Reshaping a nanobody against ribosomal protein bL17

The surface this nanobody covers is a patch of helices and loops, where lysines and acidic residues lie near an exposed tyrosine. It belongs to the target, large ribosomal subunit protein bL17 from Actinomycetota. All structures here are computed, and every verdict on binding comes from a prediction of the interface, not a measurement.

Target sequence: MVIPKKGRRFGGSSSKQKAIMRNLVVSLFENGKIKTTLPKAKYLRSFVDKLITMAKKDNLAARRNCIRLLGNTKAVQKLFNKIAPGMYERSSGFTRIVKYKNRSGDGAELVIMELLVK

Starting nanobody: QVQLQESGGGLVQAGGSLRLSCAASGTTFSINSMGWYRQAPGKERELVAGIYSSGTTFYADSVKSRFTISRDNAKNTVYLQMNSLKPEDTAVYYCAAKLSPNLRRPYWGQGTQVTVSS

Backbone model:
Amino acid sequence: MVIPKKGRRFGGSSSKQKAIMRNLVVSLFENGKIKTTLPKAKYLRSFVDKLITMAKKDNLAARRNCIRLLGNTKAVQKLFNKIAPGMYERSSGFTRIVKYKNRSGDGAELVIMELLVK
Amino acid sequence: QVQLQESGGGLVQAGGSLRLSCAASGTTFSINSMGWYRQAPGKERELVAGIYSSGTTFYADSVKSRFTISRDNAKNTVYLQMNSLKPEDTAVYYCAAKLSPNLRRPYWGQGTQVTVSS
């Protein structure tokens, strides 16, 4: 999935926003959880849900699409070989977002976003 | 409508082996995944093993290294090789098929009894 035409944008250009999103998703898949702002976590959830759904199809086209979207073959391998199978019985709700604290200065709500992998 | 026919169940002594088969018919659509569930008396049905159309497999922890799932896509058939059987493996084994990755209710077979005597 690419950056939606409608909704919240983060950072500057469309290319920078895609890079920010990619890096956060790669980190989520590698570590199982990330710390980020609530707006970023909400934005990422739909993208992550689509990636996991594609990985559950587990065909060549889905793998190519995930590689194109993430730009990280190792993360895609983990998504297809570990994460999606670990969520085989889940039909939705692949992530949890939990309030962590508020950032000083601007007061941004910081959250932990976690994969619900068994 | 998808129909699933299991075979290969029976009575076996602990330490023995059985091979279950499940053939799917009645669909022109590709089957996204097939798998095996089991239900012991008084317990909930639980996932044992699954396989995607790509060949990627996954297993419940209780059967890892003892059970092997495989498939023949040309025949729409999935197999479960069960080795080193224990009395705790006694259950009705059900074949399941999902036509799509997030299908909440898979298609079910009628089940085949596996009984492991001590």

Numbering runs sequentially along each chain, not by an antibody scheme. Every replacement is made in the binder, and each round is compared with the parent, the best design so far.

What happens with N32D and K98M together? Predicted affinity falls sharply. In the parent, N32 in CDR1 hydrogen-bonds to the backbone of target K56, while K98 in CDR3 lies against target Y88 and bonds to its backbone. The variant cannot be placed reliably. Both replacements remove hydrogen-bond donors, a plausible cause, but their effects cannot be separated.

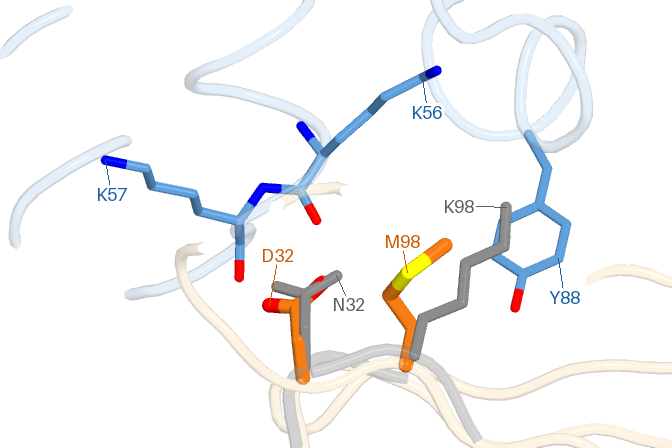
N32D and K98M overlaid on the parent's pose near target K56, K57 and Y88, with old side chains gray, new ones orange and target residues blue. Each close-up shows one of several predicted models, with close polar atoms joined by dashes; the discussion ignores those that don't recur across predictions.

How does K98L fare alongside P101E? The pair is predicted to destabilize the complex. Leucine cannot supply the lysine's bond to target Y88, and glutamate replaces a CDR3 proline that rests against target K56 and K57. No dependable pose shows which matters more.

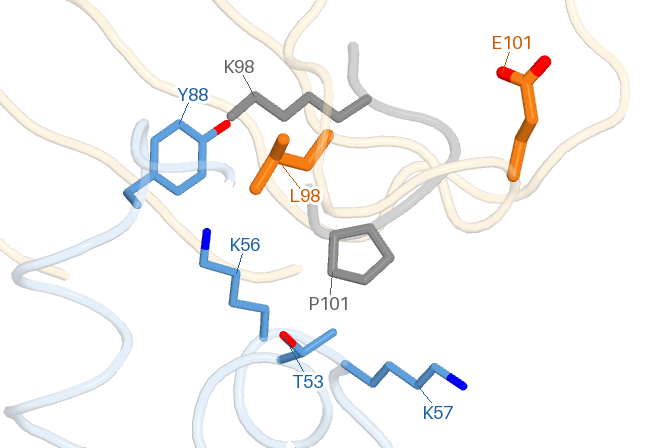
K98L and P101E with target T53, K56, K57 and Y88.

What does T56S do in CDR2? Predicted binding is reduced. The binder's T56 hydrogen-bonds to target D58. Serine keeps the hydroxyl, so the missing methyl may have helped orient it, though the variant's position is uncertain.

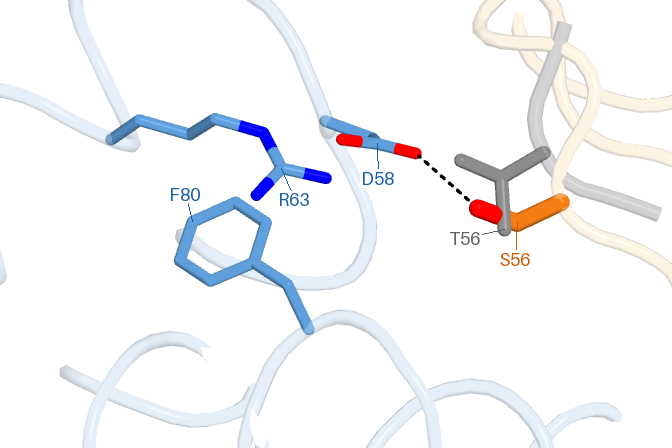
T56S with target D58, R63 and F80.

What comes of combining S54L and S100Q? Predicted affinity rises, and this becomes the parent. In CDR2, S54 hydrogen-bonds to the side chain and backbone of target D58; leucine trades those bonds for packing against D58 and N59. Position 100 in CDR3 has no consistent contact before or after, and framework Y37 gains a bond to target E89. Broader packing may help, but neither replacement is tested alone.

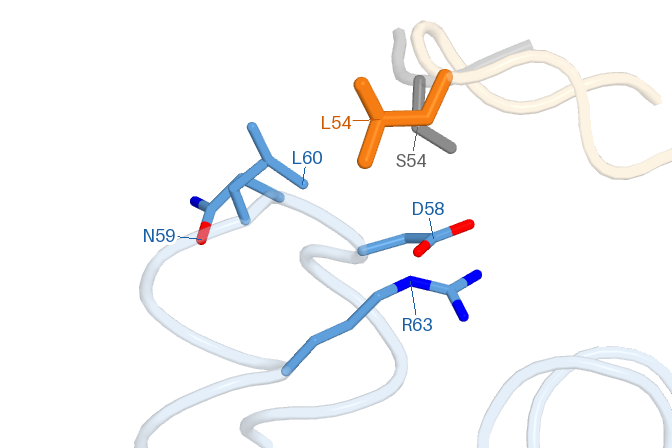
S54L with target D58, N59, L60 and R63.

How is Y52N received? It is strongly disfavored by the calculation. The ring of CDR2's Y52 lies against target K56, D58, P85 and Y88. Small, polar asparagine probably cannot replace that nonpolar surface, and no clear pose emerges.

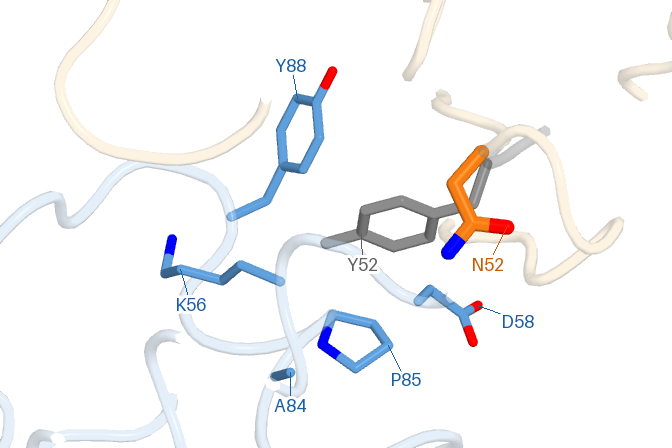
Y52N overlaid on the parent's pose near target K56, D58, P85 and Y88.

And Y52E with R104T? Predicted affinity decreases greatly. The same ring is lost, as is the CDR3 arginine that touches target S91. Glutamate could be repelled by target D58, but with paired replacements and an unresolved pose, that is conjecture.

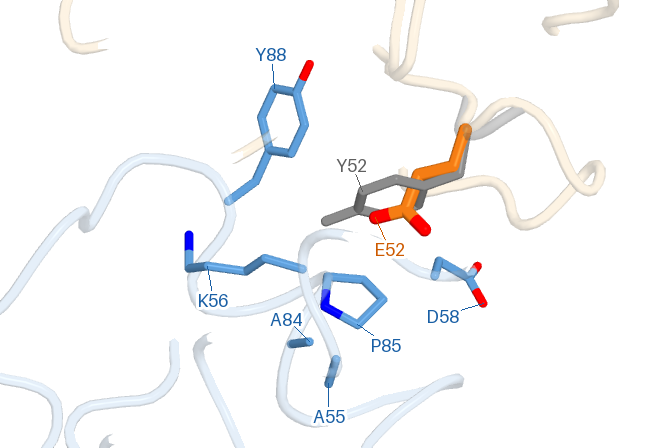
Y52E overlaid on the parent's pose near target K56, D58, P85 and Y88.

What if Y52E is paired with N32D? Predicted binding is again much reduced. Acids replace both the ring beside target Y88 and the amide that bonds to target K56, and the binder finds no settled placement. Y52E is a shared suspect, though never isolated.

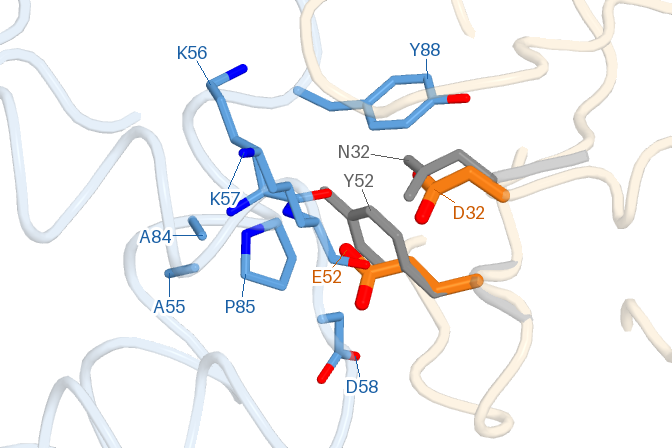
Y52E and N32D overlaid on the parent's pose near target K56, K57, D58 and Y88.

Where does T56Y lead? It is predicted to destabilize the complex severely. Tyrosine carries its hydroxyl much farther out than threonine, so it probably cannot keep the bond to target D58. The modelled arrangement is too uncertain to confirm this.

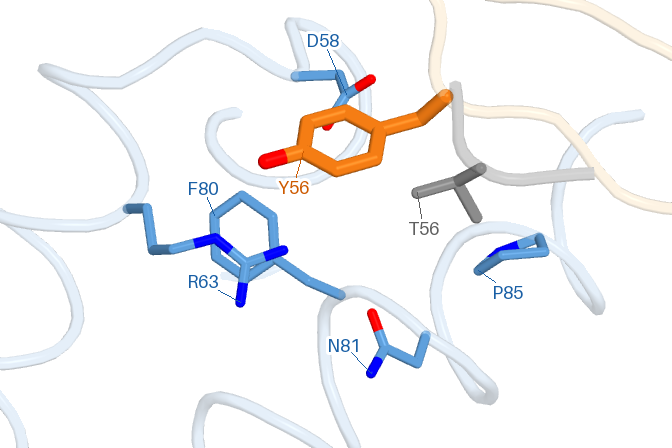
T56Y with target D58, R63, F80, N81 and P85.

How does T56S behave in the current parent? Predicted affinity falls, as before. This time there is a usable pose: serine loses threonine's bond to target D58 and only grazes D58, R63, F80, N81 and P85. Binder Y52 gains a bond to the backbone of target A84, apparently too little compensation.

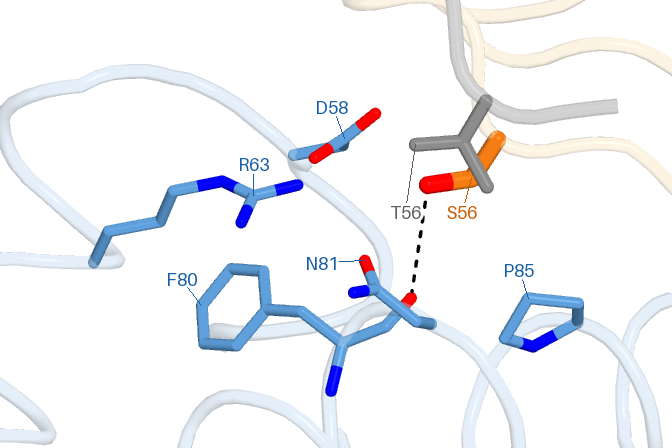
T56S with target D58, R63, F80, N81 and P85.

What is the effect of L54D? Predicted affinity drops steeply. Leucine's packing against target D58 and N59 gives way to a short acid with no trustworthy pose. Like charges so close together may repel.

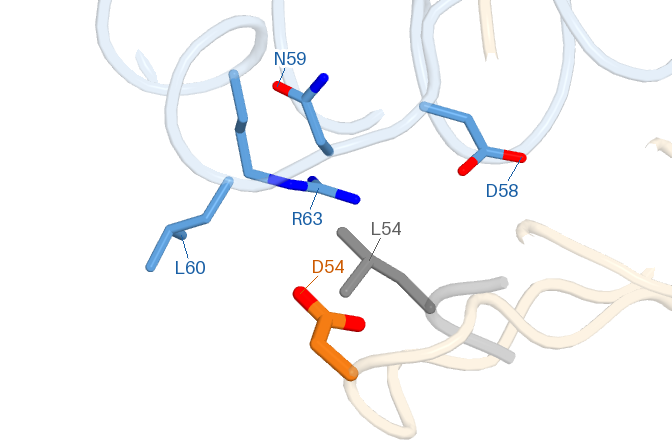
L54D with target D58, N59, L60 and R63.

What about L54H? The calculation strongly disfavors it too, and leaves the pose undetermined. Histidine is normally not negative, so repulsion cannot be the whole story here. Its rigid polar ring may fit target D58 and N59 less well than leucine does.

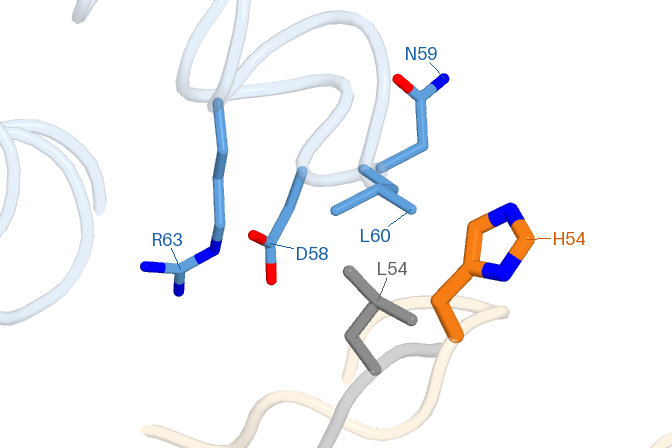
L54H with target D58, N59, L60 and R63.

How do N32D and L103Q perform together? Predicted binding is reduced. In the parent, N32 bonds to the backbone of target K56, and L103 in CDR3 just brushes target K56 and K57. Aspartate cannot donate that bond, but the variant lacks a reliable pose and glutamine may also contribute.

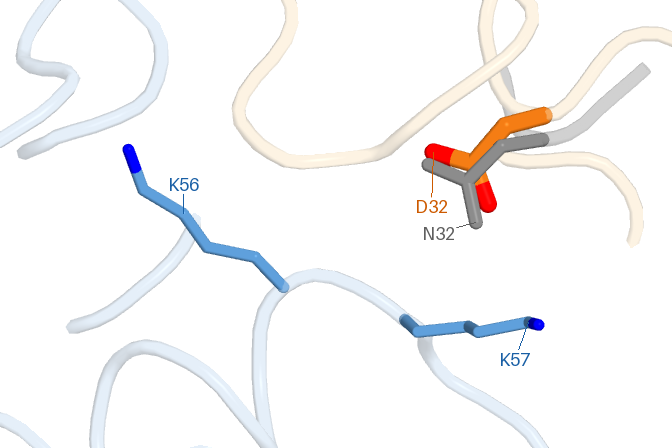
N32D with target K56 and K57.

What does K98L do alone? Predicted affinity decreases sharply, and the binder cannot be positioned with confidence. Lysine offers target Y88 both a hydrocarbon stem and an amine for its backbone. Leucine, like methionine earlier, offers only a nonpolar surface, suggesting that the amine matters.

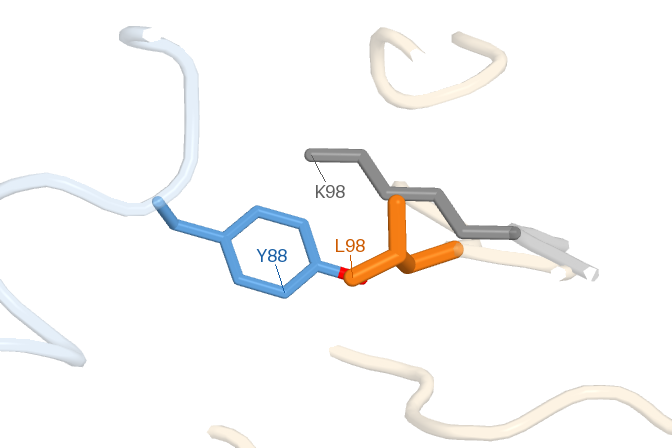
K98L with target Y88.

And L54K? Predicted binding is essentially unchanged, so the parent stays. Lysine still lies against target D58 and N59, and its backbone bonds to D58. Binder M34, Y52 and T56 gain backbone-involving bonds to target Y88, A84 and D58, respectively. Meanwhile binder Y37 loses its bond to E89, and Y52 and K98 lose their packing against P85 and Y88. These shifts seem to cancel, with lysine's stem perhaps standing in for leucine.

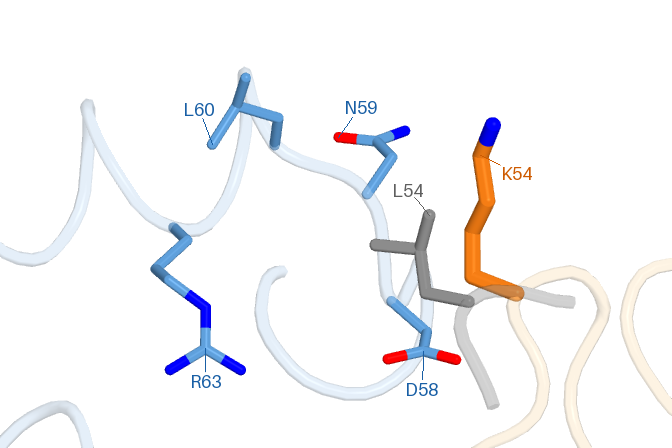
L54K with target D58, N59, L60 and R63.

What follows from S33I in CDR1? Predicted affinity falls a long way. Serine both touches and hydrogen-bonds to target Y88. Isoleucine lacks the hydroxyl and may crowd the ring, although no firm pose is available to check.

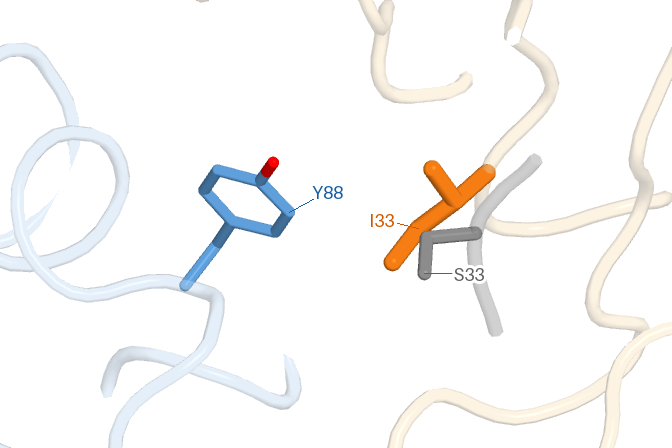
S33I with target Y88.

How does Y52L compare? It is predicted to stabilize the complex and is carried forward. Leucine keeps tyrosine's contacts with target D58 and Y88 but gives up K56 and P85. Binder S53 now meets D58, and L54 forms a backbone-to-backbone bond with it. Given the results with asparagine and glutamate, this position seems to need nonpolar bulk, and the smaller leucine may let CDR2 settle closer.

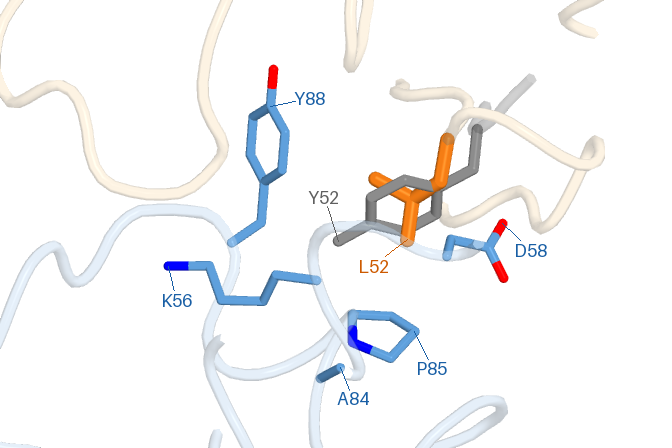
Y52L with target K56, D58, P85 and Y88.

What does P101S bring? Predicted affinity increases greatly, giving a new parent. Proline rests against target K56 and K57, whereas serine makes no lasting contact. Instead, binder N32 and Q100 gain bonds to the backbone of K57, and L103 settles against K56. Binder N102 loses its bonds to target T53 and K56, and L54 loses its backbone-to-backbone bond with D58. Removing proline's constraint may let CDR3 rearrange, so the benefit appears indirect.

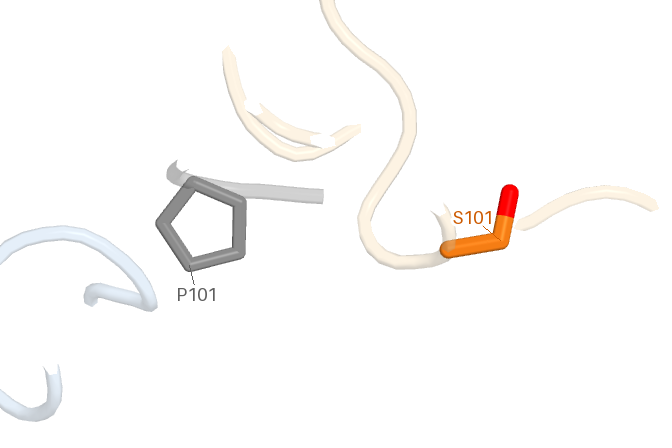
P101S, with the old binder overlaid on the new pose and no target residue near enough to draw.

What happens with L54T? Predicted binding is greatly reduced. The parent's leucine now lies against target D58, N59 and L60, with a backbone bond to D58. Short, branched threonine probably cannot span that surface, and the model gives no convincing pose.

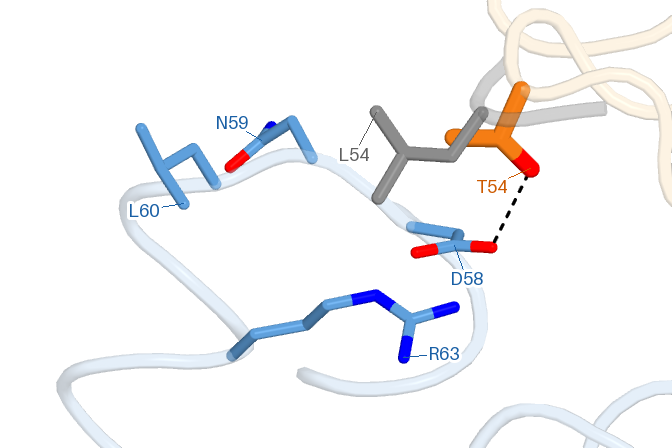
L54T with target D58, N59, L60 and R63.

The best design overall carries Y52L, S54L, S100Q and P101S. Its predicted binding is much improved over the start, and its modelled interface is moderately confident.

Final nanobody: QVQLQESGGGLVQAGGSLRLSCAASGTTFSINSMGWYRQAPGKERELVAGILSLGTTFYADSVKSRFTISRDNAKNTVYLQMNSLKPEDTAVYYCAAKLQSNLRRPYWGQGTQVTVSS

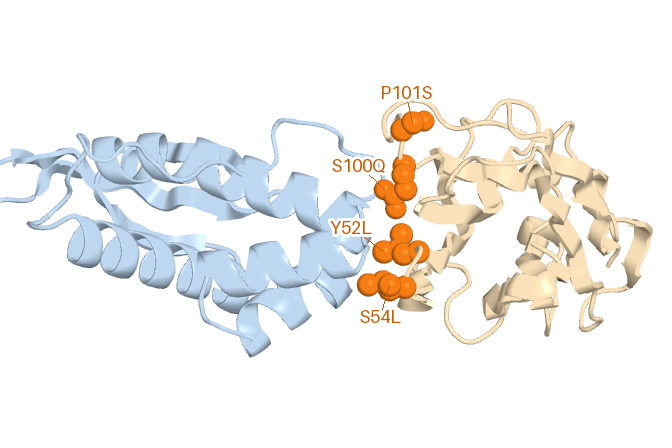
The final complex, with the target pale blue, the binder pale orange and side chains that differ from the start as orange spheres.

What, then, does this target want? The predictions favor surrounding target Y88 with a small hydroxyl at binder position 33, lysine at 98 and the nonpolar side chains of L47, L52 and F58. Near target D58 they favor leucine at 54, where lysine does about as well in an earlier parent, and threonine at 56, although its bond to D58 is not evident in the final model. Along target K56 and K57 they favor serine over proline at 101, with N32 and Q100 bonding to the backbone and L103 providing packing. Binder Y37 and R104 add bonds to target E89 and S91.

The predictions disfavor asparagine at 52, aspartate, histidine or threonine at 54, serine or tyrosine at 56, isoleucine at 33 and leucine at 98. Acids at 32, 52 and 101 also look unpromising despite the nearby target lysines, though they are tested only in pairs.